# Mutating a nanobody against a BlaI/MecI/CopY family regulator

The target is a BlaI/MecI/CopY family transcriptional regulator from Paenibacillus.

Target sequence: MSVKRMYLNEEGLNRFFGSLEAQIMEIIWEHNRITIKEVQSLLDDDLSFNAVMTVMNRLIEKGHLKKATIGKGRARQSYFEPVQSKEEFITEQTKTVTVGLINDYGNLMVNHMVDAMQQADPQLMKLLESRLNEWKKNRHDNH

Starting nanobody, numbered sequentially along its chain: DVQLQASGGGSVQAGGSLRLSCVASQNIADFNIMGWYRQVPGSQRERVALIFNDYKKYAGSVEGRFTISRDNAKNSIYLQMNNLKPEDSAVYYCRAFKGQDYWGQGTQVTVSS

Predicted complex (target, then binder):
């Protein structure tokens, strides 16, 4: 599930989520099955049950969480699970952004990616070279 | 009904150590949230340390100095407090949650400079 908005000047999960949403998603990815009260207890800020519930319902509406119920009658307990693992979410977001930028700005995107990789981490350039060589090999083999 | 009995508080010089204990009247394996909170008169009770299943979380001000643990066989949770500072002075309360909150009566910790 991809996000509708990305915050370019933020870091980490805050690129994809507001500050409280990011904290809640981290908690849920850490524990995988959790109630609103448990999330409330784990948050750094002292927020009301209703405030936490409101944000978690918003994350359901955005497609990041799903709600389930365990038990019967008075013993019924609602819990929340992530729709995707954290790794699956990050993989999907990076793929969606990369494909979108290449489709819209292909030539510029290639040049900017190479420049950024050279500045950030030389190991990324080695990875890129390895992947390009594999691509070239597959094209020759298919001829 | 669950009763929590906190103990181990006292007076200590800055830099010293104390170990708080909280004994539950029921099997603590049934509680998935247990923790230690503290309160200074006139302020809200604040979370010091919390155990959620096997996960432990600490207030930033005590990270690296305090350690929460539990012993299911003794129905107890503990707070080991090292390198105590005057700002750690407070009444410390243990908490257990299962469907509702249960609180201990508190134990006073006083750290003199």
């Amino acid at each position: 599930m991809s996000v509708k908005r990305m915050y370019l000047n933020e870091e980490g999960l805050n690129r994809f989520f507001g500050s409280l949403e990011a904290q809640i998603m981290e908690i849920i990815w850490e524990h995988n099955r959790i109630t609103i009260k448990e999330v409330q207890s784990l948050l750094d800020d002292d927020l009301s049950f209703n405030a936490v519930m409101t944000v978690m319902n918003r994350l359901i509406e955005k497609g990041h969480l799903k709600k389930a119920t365990i038990g019967k009658g008075r013993a019924r307990q609602s819990y929340f699970e992530p729709v995707q693992s954290k790794e699956e979410f990050i993989t999907e977001q990076t793929k969606t952004v990369t494909v979108g930028l290449i489709n819209d700005y292909g030539n510029l995107m290639v040049n900017h990616m190479v420049d950024a990789m050279q500045q950030a981490d030389p190991q990324l350039m080695k990875l890129l070279e390895s992947r390009l060589n594999e691509w070239k090999k597959n094209r020759h083999d298919n001829h | 009904d669950v009763q929590l009995q906190a103990s181990g508080g006292g007076s200590v010089q800055a830099g010293g150590s104390l170990r708080l204990s909280c004994v539950a009247s029921q099997n603590i394996a049934d509680f998935n949230i247990m923790g230690w909170y503290r309160q200074v008169p006139g302020s809200q009770r604040e979370r010091v340390a919390l155990i959620f299943n096997d996960y432990k979380k600490y207030a930033g001000s005590v990270e690296g100095r305090f350690t929460i643990s539990r012993d299911n066989a003794k129905n107890s949770i503990y707070l080991q407090m090292n390198n105590l500072k005057p700002e750690d002075s407070a009444v410390y309360y243990c908490r257990a949650f299962k469907g509702q909150d249960y609180w201990g009566q508190g134990t006073q910790v006083t750290v003199s400079s």

All structures and binding effects described here are predicted by computation and have not been measured in the laboratory.

## Trial 1: F52Y

F52, in the binder's CDR2, rests against target residues H31, I34, E38 and L42, and F52Y adds a hydroxyl to its ring. Predicted affinity decreases, so the starting design remains the parent, the design on which the next trial builds.

The mutant cannot be placed reliably on the target, leaving its contacts unknown. One possibility is that this partly nonpolar patch accommodates the hydroxyl poorly.

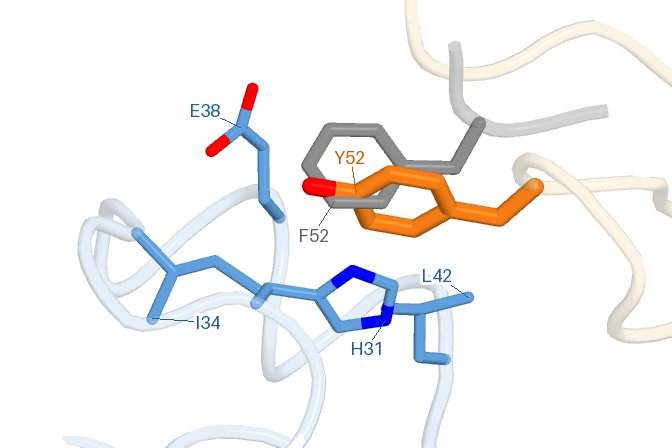
F52Y, with the old side chain in gray, the new one in orange, and target residues H31, I34, E38 and L42 in blue. The close-ups each come from a single predicted structure, whose polar contacts are dashed; the text goes by what most predictions agree on, which may be fewer bonds.

## Trial 2: F52K and F97E

F52K puts a positive charge on the same patch, while F97E puts a negative one in CDR3, where F97 lies against target K37. Predicted affinity is essentially unchanged, and the parent is kept.

K52 touches target H31 and I34 and forms a salt bridge with E38. E97 still meets target K37 but sits near the like charge of E38. Binder I33 gains contact with target L42, while binder N32 loses its hydrogen bond to E38 and binder R47 its salt bridge to D44. These gains and losses may roughly cancel.

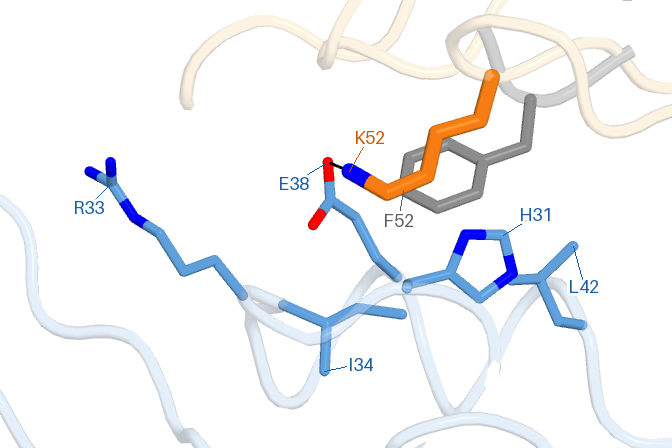
F52K beside target H31, R33, I34, E38 and L42.

## Trial 3: L50I

L50 in CDR2 contacts S41 on a target helix. L50I keeps the side chain's size but moves its branch nearer the backbone. The result is a predicted loss, and the mutation is dropped.

No dependable bound arrangement emerges. Because both residues are hydrophobic, the loss suggests that shape matters here.

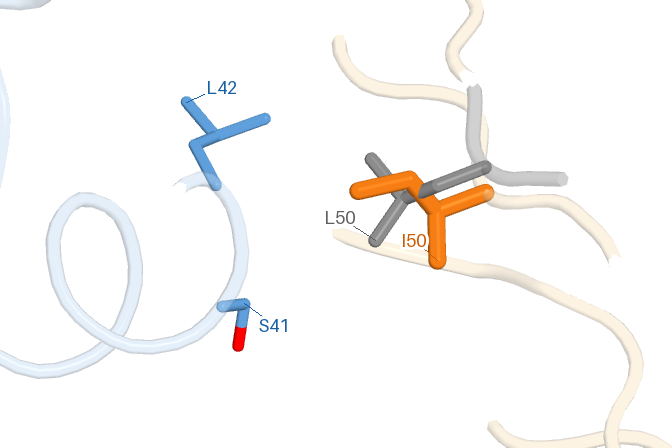
L50I beside target S41 and L42.

## Trial 4: F52R and D101N

F52R replaces the ring lying on target H31, I34, E38 and L42 with arginine. D101N neutralizes a CDR3 residue that forms a salt bridge with target K37. Together they are expected to hurt binding, so the parent stands.

The modelled complex is too uncertain to supply new contacts. Losing the ring, the charge pair or both could be responsible.

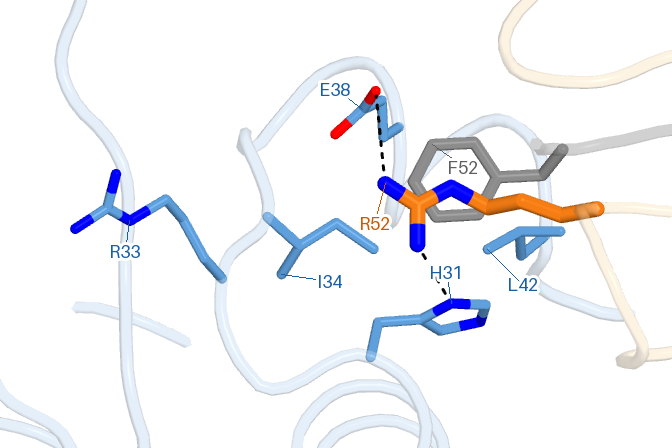
F52R with target H31, R33, I34, E38 and L42.

## Trial 5: N53R

N53 in CDR2 has no consistent contact with the target, and N53R gives it a longer, positively charged side chain. Predicted affinity increases, and this design becomes the parent.

R53 forms hydrogen bonds to the backbone of target H31 and R33, where a helix gives way to a loop. Arginine probably reaches carbonyl oxygens that are too distant for asparagine.

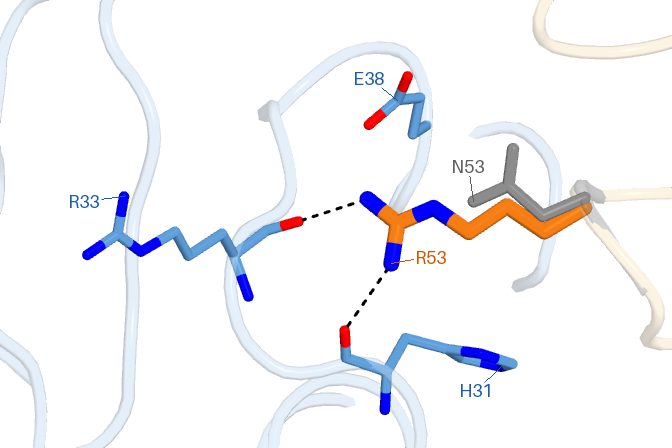
N53R near target H31, R33 and E38.

## Trial 6: F52Y and Y55F

This trial adds a hydroxyl to F52, on its usual patch, and removes one from Y55, a CDR2 neighbor touching target H31 and L42. Predicted affinity is lower, and neither mutation is kept.

Both rings retain their partners, and Y52 even adds a hydrogen bond to target E38, so the contacts do not explain the loss. It agrees with trial 1, although Y55F may also contribute.

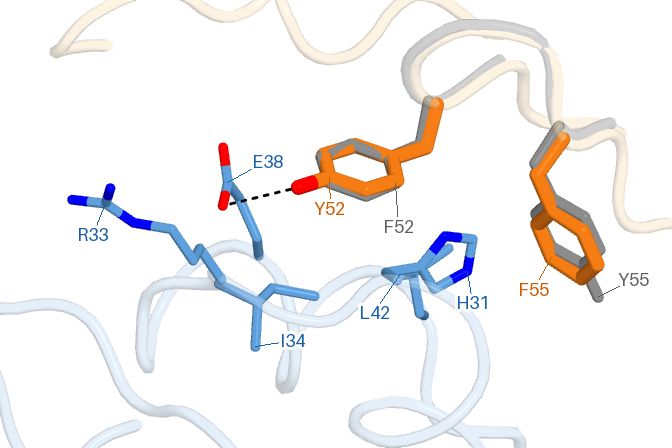
F52Y and Y55F with target H31, R33, I34, E38 and L42.

## Trial 7: I33Y and F52Y

I33Y enlarges a CDR1 residue that leans on target E38, and F52Y again alters the ring that also touches E38. A large predicted loss follows, leaving the parent in place.

The mutant has no trustworthy placement on the target. Two enlarged side chains may crowd the same stretch of helix.

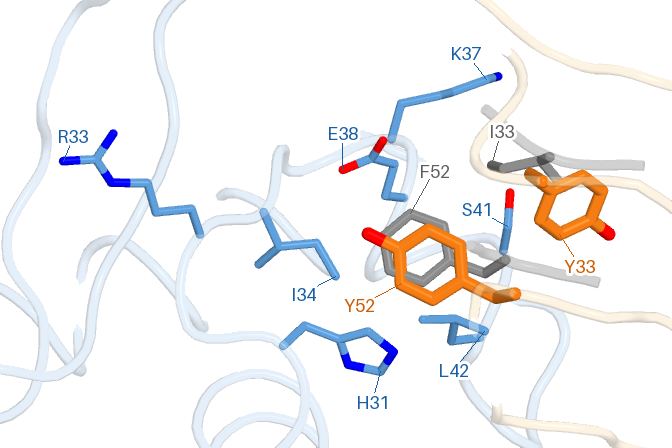
I33Y and F52Y with target H31, R33, I34, K37, E38, S41 and L42.

## Trial 8: M34V and G99V

Neither M34 in CDR1 nor G99 in CDR3 touches the target consistently. Changing both to valine is expected to help binding, and the double mutant becomes the parent.

Neither valine makes a steady target contact in this model, so direct interactions do not account for the gain. Valine restricts the backbone more than glycine or methionine does and might steady the loops, but the two effects cannot be separated.

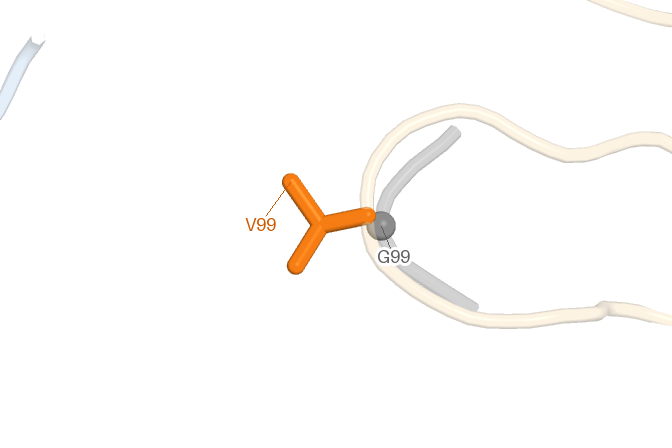
G99V, with no target residue near enough to be drawn.

## Trial 9: I33L and F97L

Binder I33 lies against target E38, and binder F97 against target K37. With leucine at both positions, predicted affinity is higher, and both mutations pass into the parent.

L97 keeps the contact with K37, while L33 only grazes target S41. Binder R47 loses its salt bridge to target D44, and binder K57 its contact with L42, but binder R95 no longer sits close to the positive K37. Relief of that repulsion may outweigh the losses, though neither mutation can be credited alone.

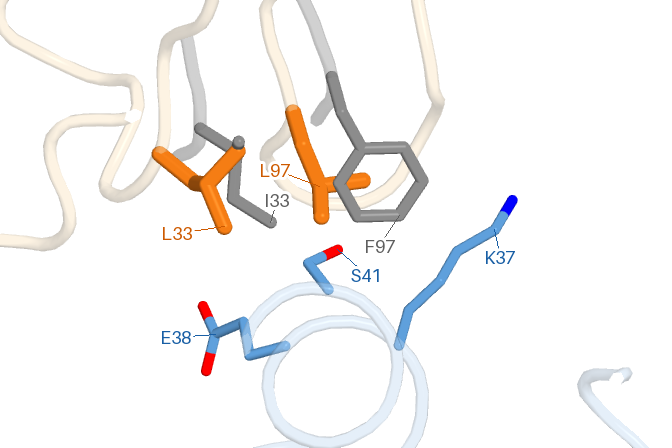
I33L and F97L beside target K37, E38 and S41.

## Trial 10: V99A

In the current parent, V99 rests on target A75 and Q77. V99A trims it to a methyl group. Predicted affinity stays about level, and valine is retained.

A99 only brushes Q77, which suggests that the valine's contacts with this loop and strand contribute little.

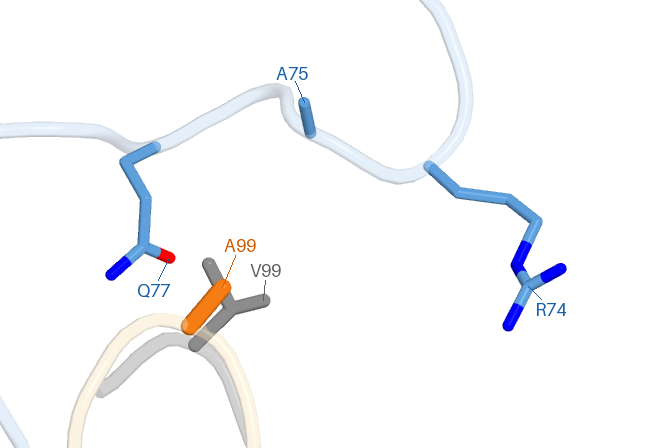
V99A near target R74, A75 and Q77.

## Trial 11: F52L and R95Q

F52L replaces the ring on target H31, I34, E38 and L42 with a smaller hydrophobic group. R95Q shortens and neutralizes a CDR3 residue that hydrogen-bonds to target S41. The pair brings a predicted loss and is discarded.

L52 no longer reaches I34, and Q95 scarcely meets S41. Binder R53 trades its backbone hydrogen bonds for a salt bridge with target E38, while binder K57 gains a hydrogen bond to the backbone of L42. The new interactions apparently fail to repay those lost.

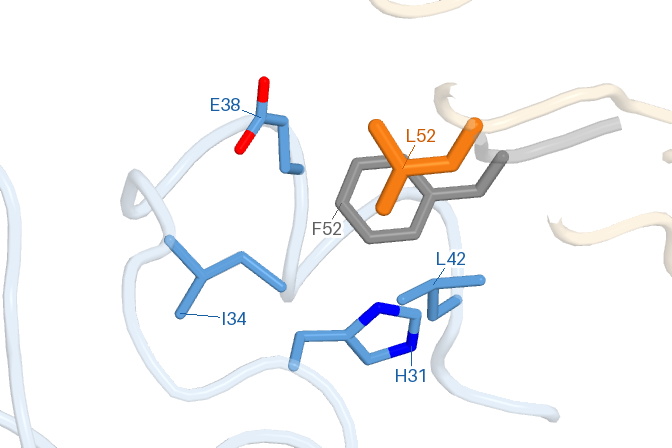
F52L with target H31, I34, E38 and L42.

## Trial 12: L50S and V99L

L50S puts a small polar residue where leucine covers target S41 and L42, and V99L lengthens the side chain on target A75 and Q77. Predicted affinity decreases sharply, so the parent is unchanged.

S50 makes no lasting contact, and L99 keeps only Q77. Binder R47 regains its salt bridge with target D44, but binder R95 is again near K37. Since position 50 was sensitive in trial 3 and position 99 tolerant in trial 10, lost packing at 50 is a plausible cause, though this trial does not isolate it.

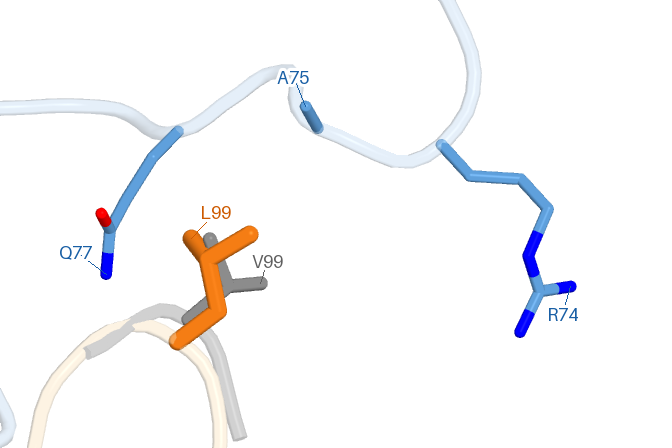
V99L near target R74, A75 and Q77.

## Trial 13: F52K and R95H

Lysine again replaces F52 on the patch around target I34, now with histidine in place of R95, the hydrogen-bond partner of target S41. Predicted affinity is much lower, and both mutations are dropped.

K52 touches target H31 and pairs with E38 but misses I34 and L42, and H95 has no stable partner. Binder N32 and R53 also lose their hydrogen bonds to the target. New packing by binder N32, Y55 and K57 seems insufficient to compensate. F52K was tolerated in trial 2, but that design kept R95 and had no R53 bonds to lose.

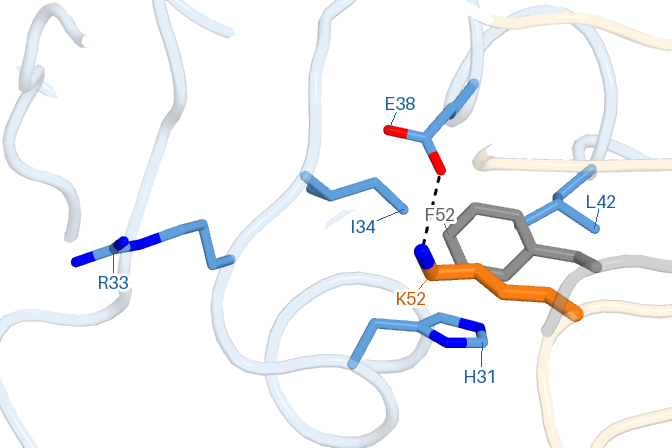
F52K among target H31, R33, I34, E38 and L42.

## Trial 14: R53E

R53E reverses the charge of the residue bonded to the backbone of target H31 and R33. It is expected to hurt binding, so arginine stays.

E53 makes only glancing contact with H31. Charged glutamate cannot donate hydrogen bonds to carbonyls, which supports the interpretation of trial 5.

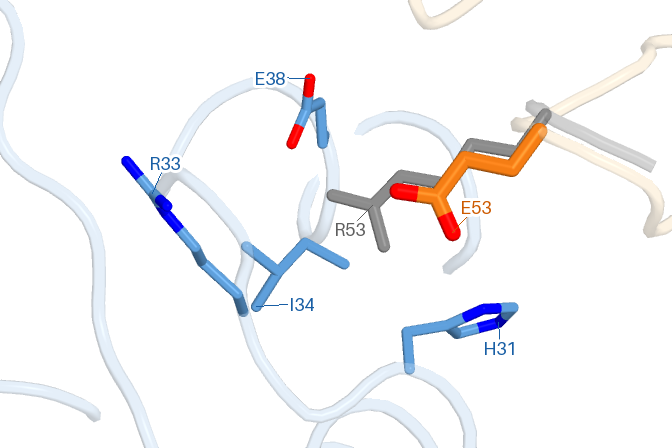
R53E beside target H31, R33, I34 and E38.

## Trial 15: K98S

K98 in CDR3 just skims target Q77, and K98S shortens it and removes its charge. There is no appreciable change in predicted affinity, and the parent is kept.

S98 touches Q77 just as lightly, so this side chain probably matters little to the interface.

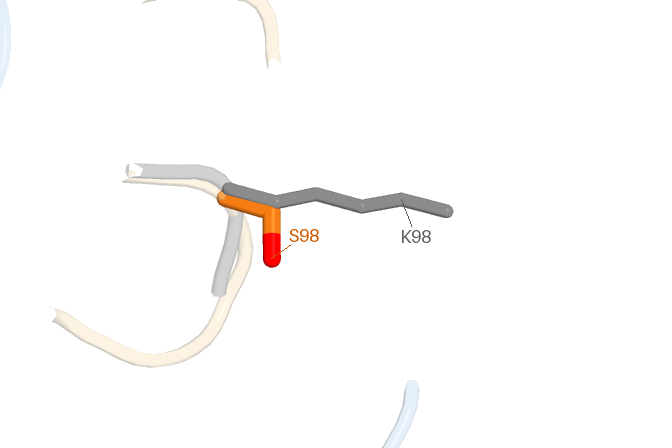
K98S, with no target residue close enough to appear.

## Trial 16: L33A and F52I

L33A shrinks a CDR1 residue in faint contact with target S41. F52I places a branched aliphatic group where the ring meets target H31, I34, E38 and L42. The predicted loss is large, and neither mutation is carried forward.

No reliable complex is obtained. Removing bulk at both positions may leave the target helix poorly supported.

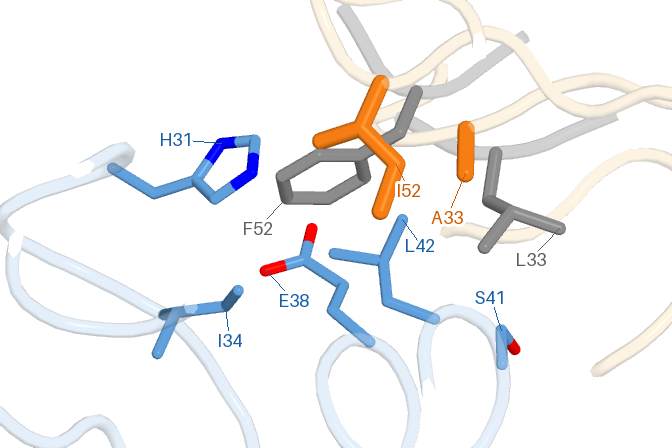
L33A and F52I with target H31, I34, E38, S41 and L42.

## The final design: I33L, M34V, N53R, F97L and G99V

The best design is the parent established in trial 9. Its predicted affinity is much higher than that of the starting nanobody, and confidence in its modelled interface is moderate.

Final sequence: DVQLQASGGGSVQAGGSLRLSCVASQNIADFNLVGWYRQVPGSQRERVALIFRDYKKYAGSVEGRFTISRDNAKNSIYLQMNNLKPEDSAVYYCRALKVQDYWGQGTQVTVSS

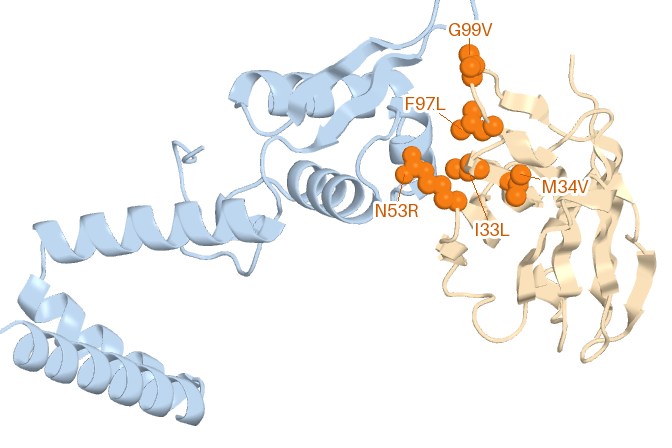
The final complex, with the target in pale blue, the binder in pale orange, and side chains that differ from the start as orange spheres.

## What this target wants from a binder

The predictions favor an interface centered on CDR2. Phenylalanine at binder position 52 covers target H31, I34, E38 and L42, flanked by Y55 and by leucine at 50 against S41 and L42. Position 53 favors a long hydrogen-bond donor, arginine, that reaches the target backbone at H31 and R33.

Polar contacts surround this core in the model: binder N32 with target E38, R95 with S41, K57 with D44, and framework R47 with the backbone of S41 and L43. Leucines at binder positions 33 and 97 are favored as a pair, as are valines at 34 and 99, while positions 98 and 99 each tolerate a smaller residue.

The predictions argue against tyrosine at 52, isoleucine at 50 and glutamate at 53. Serine at 50, tyrosine or alanine at 33, and replacements of R95 also look unfavorable, though they appear only in double mutants. No design that replaces F52 improves on its parent, even when it gains a hydrogen bond or salt bridge to target E38.